# Minibinder substitutions against an Actinomycetes acyl dehydratase

Target acyl dehydratase: MPIDADAAKALEFDEFSVDVERGRLKFFAQAIGQTDPVFSDLDAAQAAGHRDIPAPPTFLFSLGLEAAEPFGYLDDLGIDLRFILHGGQEFDYRAPIYAGDTITLRERIVDVYSKRGGGLEFLVKRTEYLRGEELVGTATSTIVVRHPEGAAA

Starting binder: RKMKARFAIPLGGDEDFNEEEDQEVILEDADDDDEEDEEDEKEILRFLRIYAKYMRFLWALRQ

Folding the sequences together gives this model.
């Protein structure tokens, strides 16, 4: 079954917020192999001119994992999770995020398209990251749904 | 500042996936990439490998 593009674009994602904590940032830096002490040590961050520990750029993606059901929208669209790929990732950084910030996530599906006669379907999700009313960044993820029989229809 | 990367990283449980043909199609979208920093791209890839393992782990729990 091909993805219903109109249904996908009409999906409503619950808005939610995440508190950025120093311990979480330290753990994230360790996990991605970021050794610059600016990202894990408050004194180093402040000596470099930051008001608190800054988040590394890719930290934005980790915030989406705090959703109650991070993969629920795929089930809602009837997508077979066996055959999904992460096909692309974009970030647009507008302002730094720091420990102590509360970041609100707003997510929506912005595009659905296909290639190889429907054998590959592309689902594009965009997340806006807000600190209060300030848009501090966006992320755009492309999920690819593979159809082992070729065309989805 | 913008970062953009294209790849074909399996998130589901299909370990028999043939990536070559599909990877070529997916990577064709990368021809229109915005400006990139090589160091930022490496950071994205490190995180996405961890994320892919996390996704596959969550998939296994749903079975």

All structures and binding outcomes here are computed predictions, not measurements.

## Helix 2 and neighboring positions

The first mutant puts M3I and R6N in the binder's strand and F47M in its helix 2. The template, meaning the best design so far, is the starting binder, which has no reliable placement on the target. With these substitutions, the binder is predicted to bind about as before. Its placement stays uncertain, and none is kept.

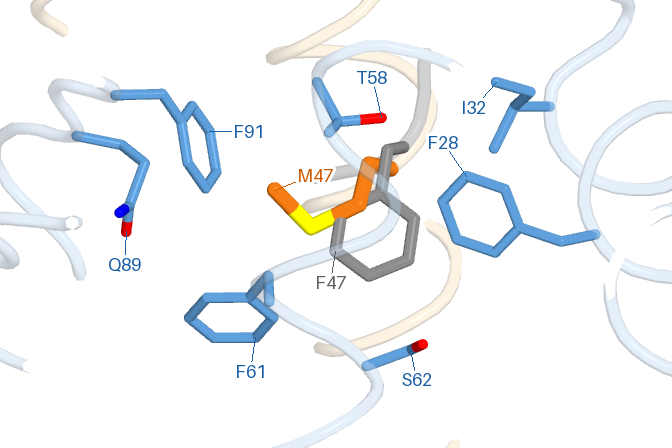
Binder F47M, with the old side chain in gray, the new one in orange, and target F28, T58, F61 and F91 in blue. Here and below, any dashes link polar atoms that lie close in one sampled model; the discussion ignores those that don't recur across predictions.

Y51L replaces a helix 2 tyrosine whose contacts are likewise unknown. The binder bearing it is expected to stick about as well as the template. No dependable contacts emerge, and the template stands.

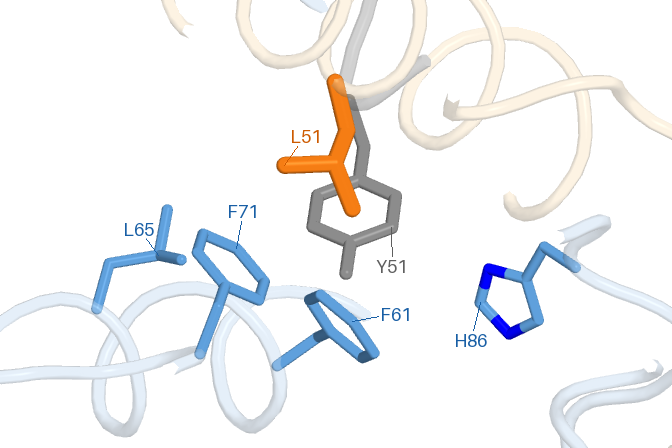
Binder Y51L beside target F61, L65 and F71.

Y51M tries a more flexible side chain in the same place. Where it is made, predicted affinity is roughly preserved. The complex is still too uncertain to interpret, and tyrosine stays.

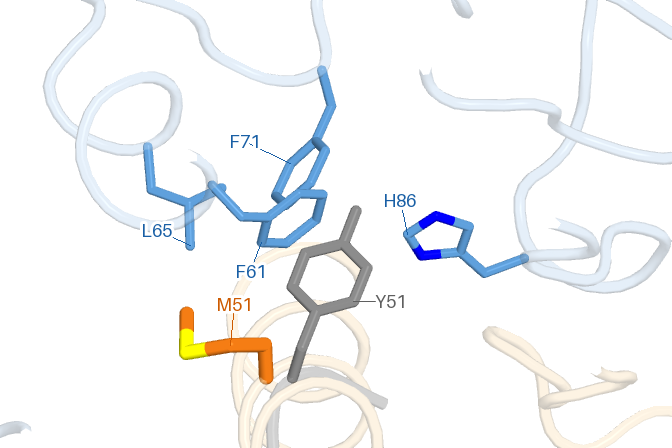
Binder Y51M beside target F61, L65 and F71.

F47M returns, with L58R in helix 2 and F17Y in the loop after the strand, again with no known contacts to start from. In the modelled complex, this mutant binds more favorably than the template and replaces it.

The binder now has a well-defined placement. Its Y17 lies against target L85 and R146, its M47 against target F28, T58, F61 and F91, and its R58 against target P70. Methionine plausibly suits that aromatic patch, but F47M brought no gain earlier, so Y17, R58 or the combination probably matters.

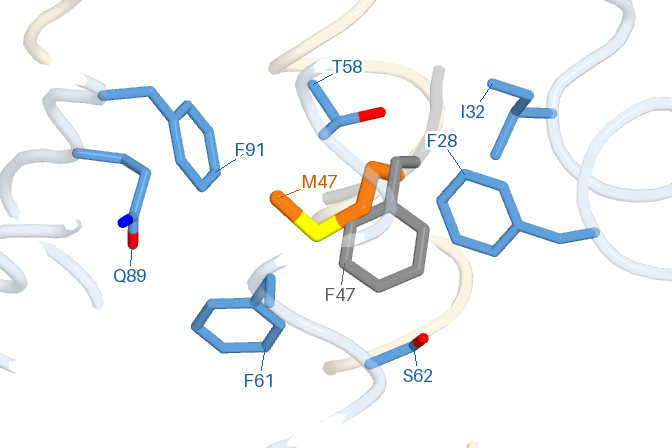
Binder F47M among target F28, T58, F61 and F91.

## The loop and helix 1

L11Q, I26W and Y54M alter the loop, helix 1 and helix 2, respectively. Binder L11 has a backbone hydrogen bond with target I84 and rests on I84, L85 and H86. Binder I26 touches target G87, F122 and V144, while binder Y54 touches target L65 and F71. So changed, the binder is predicted to bind less readily, and the mutant is dropped. Its placement becomes uncertain; a polar residue at 11 or crowding at 26 could be responsible.

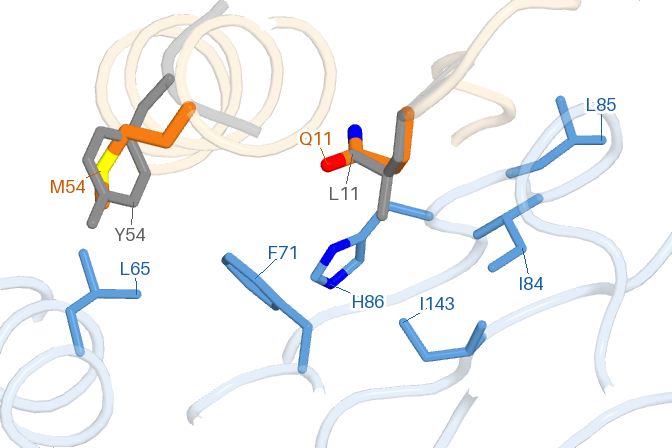
Binder L11Q and Y54M with target L65, F71, I84, L85 and H86.

D22V replaces a helix 1 aspartate that forms a salt bridge with target R116 and touches L120. The binder bearing it is predicted to stick better and becomes the template. The valine meets target L85 and L120, while binder G12 and D14 gain backbone hydrogen bonds with target I84 and R82, respectively. Covering the leucines with a nonpolar side chain appears to be worth more than the salt bridge.

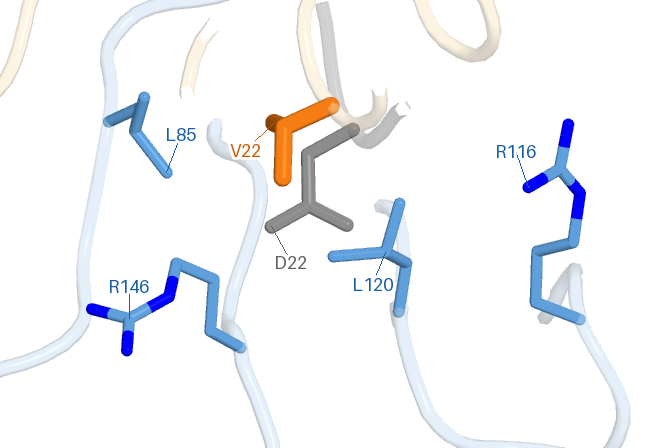
Binder D22V near target L85, R116 and L120.

A8D, in the strand, is paired with I26W. Binder A8 only grazes target L85 and H86, and binder I26 sits on target G87, F122 and V144. Where both are made, predicted affinity falls sharply, and neither is kept. As in the earlier I26W mutant, the binder cannot be placed reliably. This casts suspicion on tryptophan's bulk, though the added charge may also hurt.

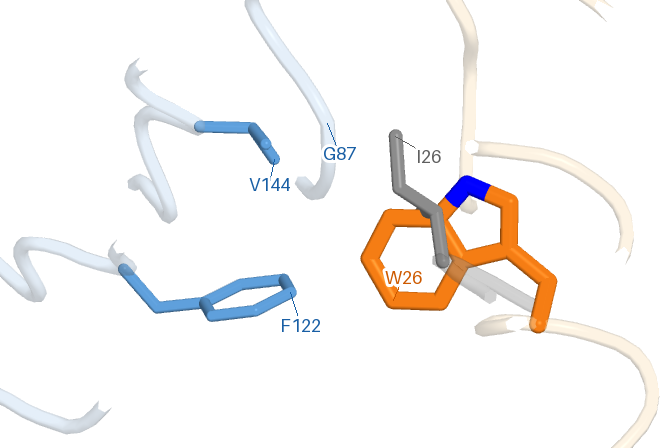
Binder I26W facing target G87, F122 and V144.

R6H and V25A shorten side chains in the strand and helix 1. Binder R6 brushes target G87, G88, Y113 and T142, while binder V25 leans on target K115, R116 and L120. In the modelled complex, the mutant binds more favorably, and both substitutions carry forward.

Binder H6 still skims the glycines. The backbone of binder A25 hydrogen-bonds to target K115, which also gains a salt bridge with binder E28. A smaller residue at 25 may give that lysine room to reach polar partners, although V25A is not tested alone.

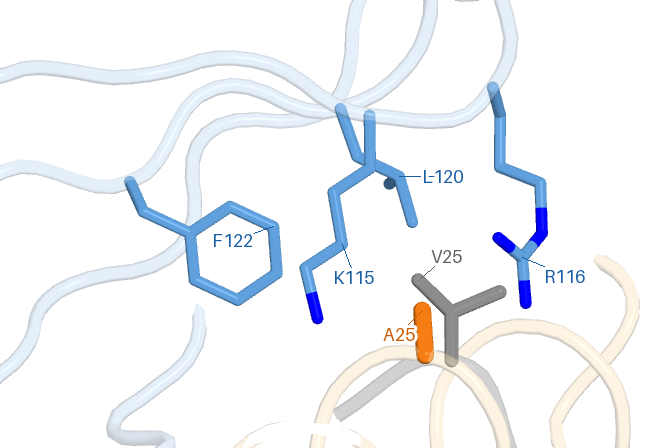
Binder V25A near target K115, R116 and L120.

## The strand and the helix faces

The next mutant combines A5L, G13P and M47L. Binder A5 pairs its backbone with target Q89, the loop's G13 grazes target R82, and binder M47 contacts target F28, T58, F61 and F91. The binder is now predicted to bind more readily and becomes the template.

Its L5 keeps the pairing, its P13 settles against target R82, and its L47 holds the same patch apart from F91. Proline may stiffen the loop, and leucine may lose less freedom on binding than methionine, but their effects cannot be separated.

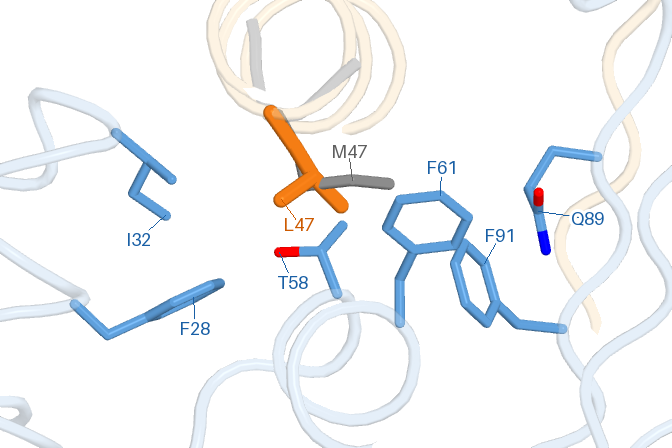
Binder M47L among target F28, T58, F61 and F91.

F7Y adds a hydroxyl in the strand, and Y51F removes one in helix 2. Binder F7 lies along target H86 through Q89 and pairs with the G87 backbone; binder Y51 touches target F61, L65 and F71. The binder bearing both is expected to stick better than the template, and both are kept. Its Y7 retains just the backbone bond, and its F51 contacts target F61 and F71. That nonpolar surface may prefer a ring with no hydroxyl to bury.

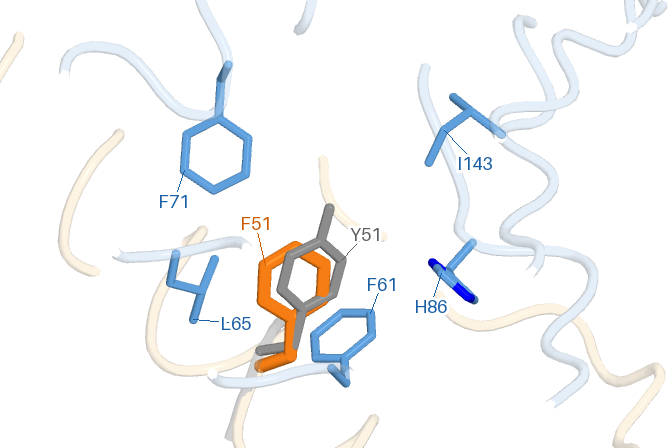
Binder Y51F beside target F61, L65 and F71.

I26V comes with E36T, between the helices, and R62S, at the end of helix 2. Binder I26 touches target G87 and V144, binder E36 has no lasting contact, and binder R62 brushes target D75 and L81. Where these are made, predicted affinity climbs, giving a new template.

Binder V26 touches only target G87, while binder T36 and S62 make no stable contact. Elsewhere, binder M3 reaches target Y93, and binder V22 regains target L85. A smaller residue at 26 may seat helix 1 better, which would fit the tryptophan results.

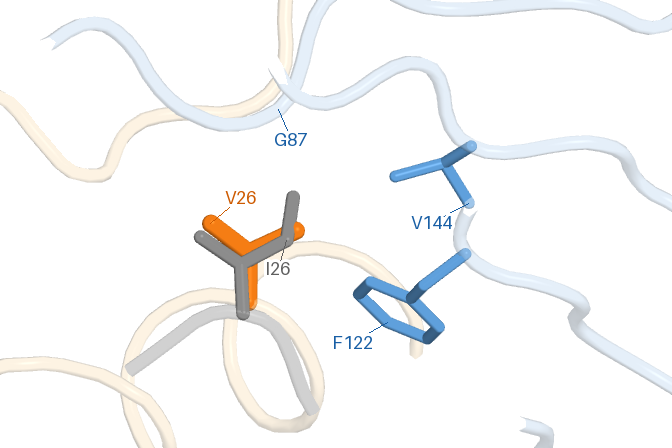
Binder I26V facing target G87, F122 and V144.

P10I, A25W and R46V span the strand and both helices. Binder P10 rests on target L85, the binder's A25 backbone bonds to target K115, and binder R46 hydrogen-bonds to the backbone of target I32. In the modelled complex, this mutant binds far less favorably and is discarded.

Binder I10 keeps the L85 contact, and binder W25 spreads over target K115, R116 and L120. Binder V46 touches I32 without the hydrogen bond, and binder E28 loses its salt bridge to target R116. The added nonpolar contact seems a poor trade for these polar links.

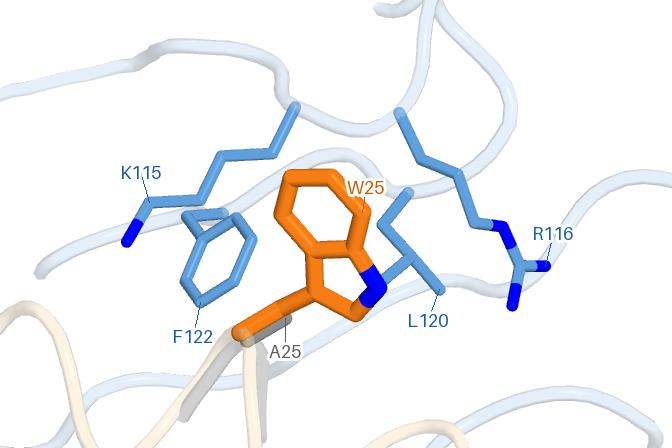
Binder A25W near target K115, R116 and L120.

K2R in the strand joins I44F and M55V in helix 2. Binder K2 touches target D92, binder I44 touches target Q89 and F91, and binder M55 touches target F71. With these changes, the binder is predicted to bind less readily, so the template stands.

Positions 2 and 55 keep their partners, and binder F44 additionally reaches target T58, F61 and H86. However, binder E43 loses its hydrogen bond and packing with T58, suggesting that the larger ring displaces its neighbor.

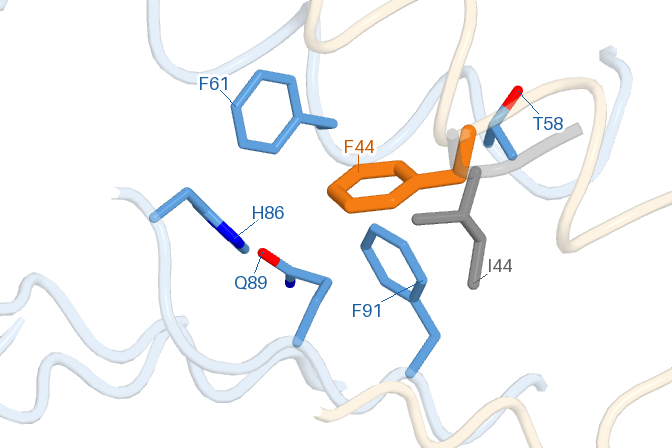
Binder I44F among target T58, F61, H86, Q89 and F91.

G12E changes a loop glycine whose backbone bonds to target I84, and E43F replaces the glutamate that touches target I32 and hydrogen-bonds to T58. The binder bearing them is expected to stick worse than the template, and neither is kept.

Binder E12 touches target R82 and binder F43 touches target I32 and Q34, but both hydrogen bonds disappear, as does the backbone bond from binder D14 to R82. Glycine may permit a loop shape that glutamate cannot easily adopt, and phenylalanine has no polar group for T58.

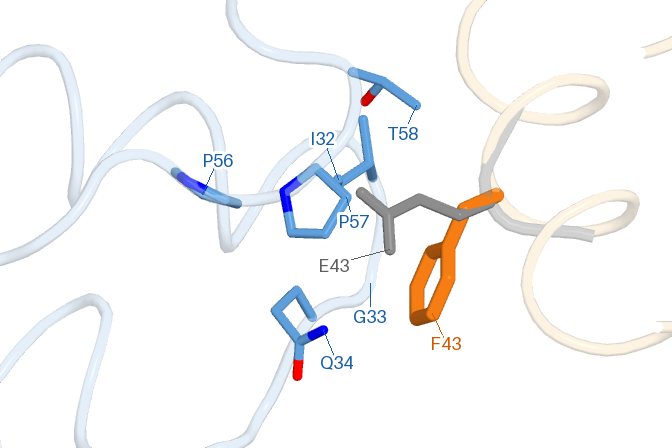
Binder E43F near target I32, Q34 and T58.

H6Q and Y7L in the strand accompany L47V. Binder H6 skims target G87, G88 and E90, binder Y7 pairs with the G87 backbone, and binder L47 contacts target F28, T58 and F61. Where these are made, predicted affinity is about the same, and the template is unchanged.

Binder L7 loses the bond to G87 as binder Q6 gains one. Binder V47 no longer reaches F28, while binder F51 picks up target L65. These changes may offset each other.

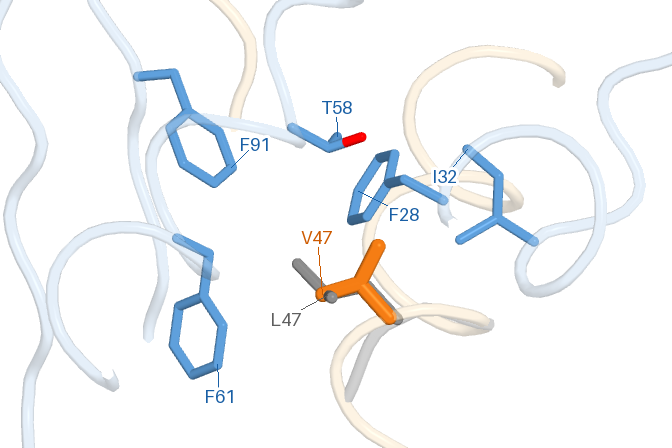
Binder L47V among target F28, T58 and F61.

## Around the target's basic residues, L85 and H86

L5M, Y17E and E28Q are tried together. Binder L5 pairs with the backbone of target Q89, binder Y17 lies on target L85 and R146, and binder E28 forms salt bridges with target K115 and R116. In the modelled complex, the mutant binds far less favorably and is dropped.

Binder M5 keeps its pairing, but E17 finds no stable partner, and Q28 offers only a hydrogen bond to target K115. The loop also loses backbone bonds to target R82 and I84. Losing both the ring and the charge pairing probably contributes.

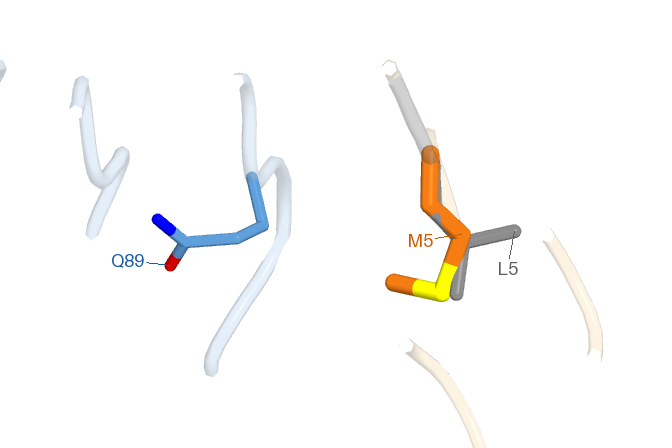
Binder L5M beside target Q89.

E28Y and D29Y replace neighboring acids in helix 1. Binder E28 pairs with target K115 and R116, while binder D29 forms a salt bridge with K115 and a hydrogen bond with target Y113. So changed, the binder is predicted to bind far less readily, and the acids stay.

Binder Y28 covers target K115, R116, L120 and F122, and binder Y29 shifts to target G87, G88, F122 and V144. Broad aromatic contact apparently cannot replace complementary charge here.

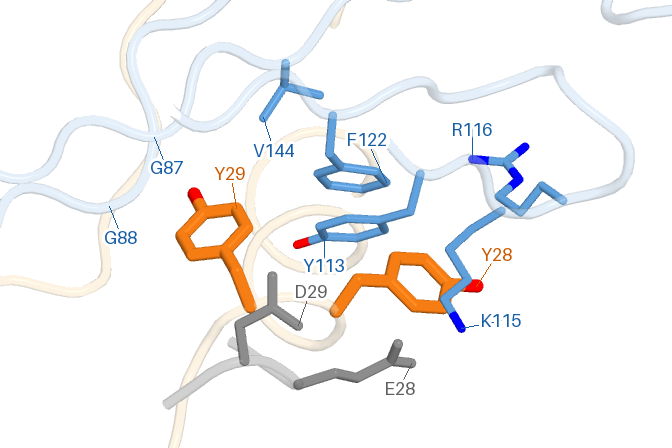
Binder E28Y and D29Y with target Y113, K115, R116 and F122.

P10I and Y17M change residues that both rest on target L85, with the tyrosine also touching target R146. The binder bearing them is expected to stick worse than the template and is set aside. Those contacts persist, and binder M17 adds target F83, but binder D14 loses its hold on target R82 and its salt bridge with R146. The more rigid proline and tyrosine may help position the loop between them.

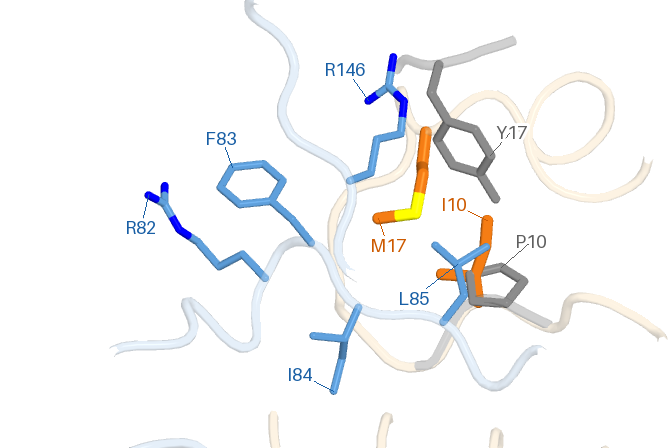
Binder P10I and Y17M with target R82, F83, L85 and R146.

I9L and P10A in the strand are combined with L48H in helix 2. Binder I9 pairs with the backbone of target H86, binder P10 rests on target L85, and binder L48 contacts target F61 and H86. Where these are made, predicted affinity drops, and none is kept.

Binder L9 preserves the pairing, but A10 only grazes target I84 and L85. Binder H48 hydrogen-bonds to target H86 while losing F61. The new bond probably fails to repay the lost nonpolar packing.

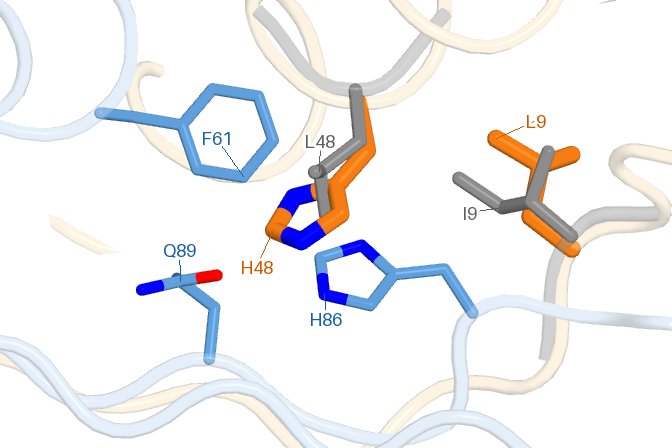
Binder I9L and L48H with target F61, H86 and Q89.

## The whole interface

The best design overall is the template established by I26V, E36T and R62S. It also carries A5L, R6H, F7Y, G13P, F17Y, D22V, V25A, F47L, Y51F and L58R. It has a confidently modelled interface and is predicted to bind far better than the starting binder.

Final binder: RKMKLHYAIPLGPDEDYNEEEVQEAVLEDADDDDETDEEDEKEILRLLRIFAKYMRFRWALSQ

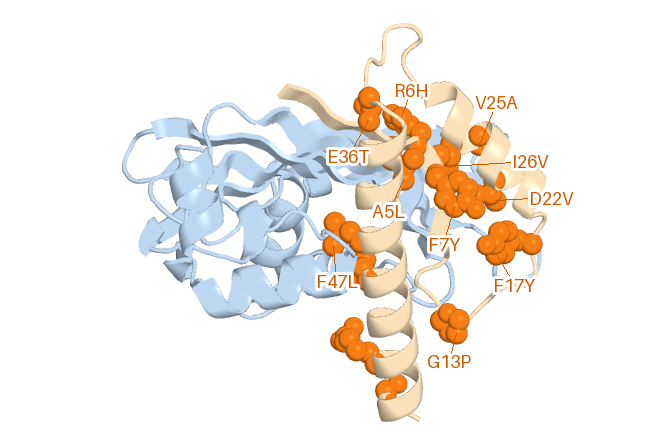
The final complex, with the target in pale blue, the binder in pale orange, and side chains that differ from the start as orange spheres.

The predictions favor a binder strand whose positions 1, 3, 5, 7 and 9 pair their backbones with target Y93, F91, Q89, G87 and H86. In the stretch that follows, they favor proline at 10 and 13, a nonpolar residue at 11, glycine at 12, aspartate at 14 and tyrosine at 17. Together these hold target R82 through H86, along with R146.

On helix 1, the preferred side chains are compact and nonpolar at 22, 25 and 26, and acidic at 28 and 29, opposite target K115 and R116. On helix 2, aliphatic residues at 44, 47 and 48 and phenylalanine at 51 cover target F28, F61, F71 and F91. Beside them, binder E43 and R46 supply hydrogen bonds to target T58 and the I32 backbone.

The predictions disfavor mutants that put large rings at binder positions 25, 26, 43 or 44, remove the acids at 28 and 29, or loosen the loop's backbone bonds, even when they add packing. Only D22V shows a predicted gain on its own, so the other preferences are inferred from combined substitutions.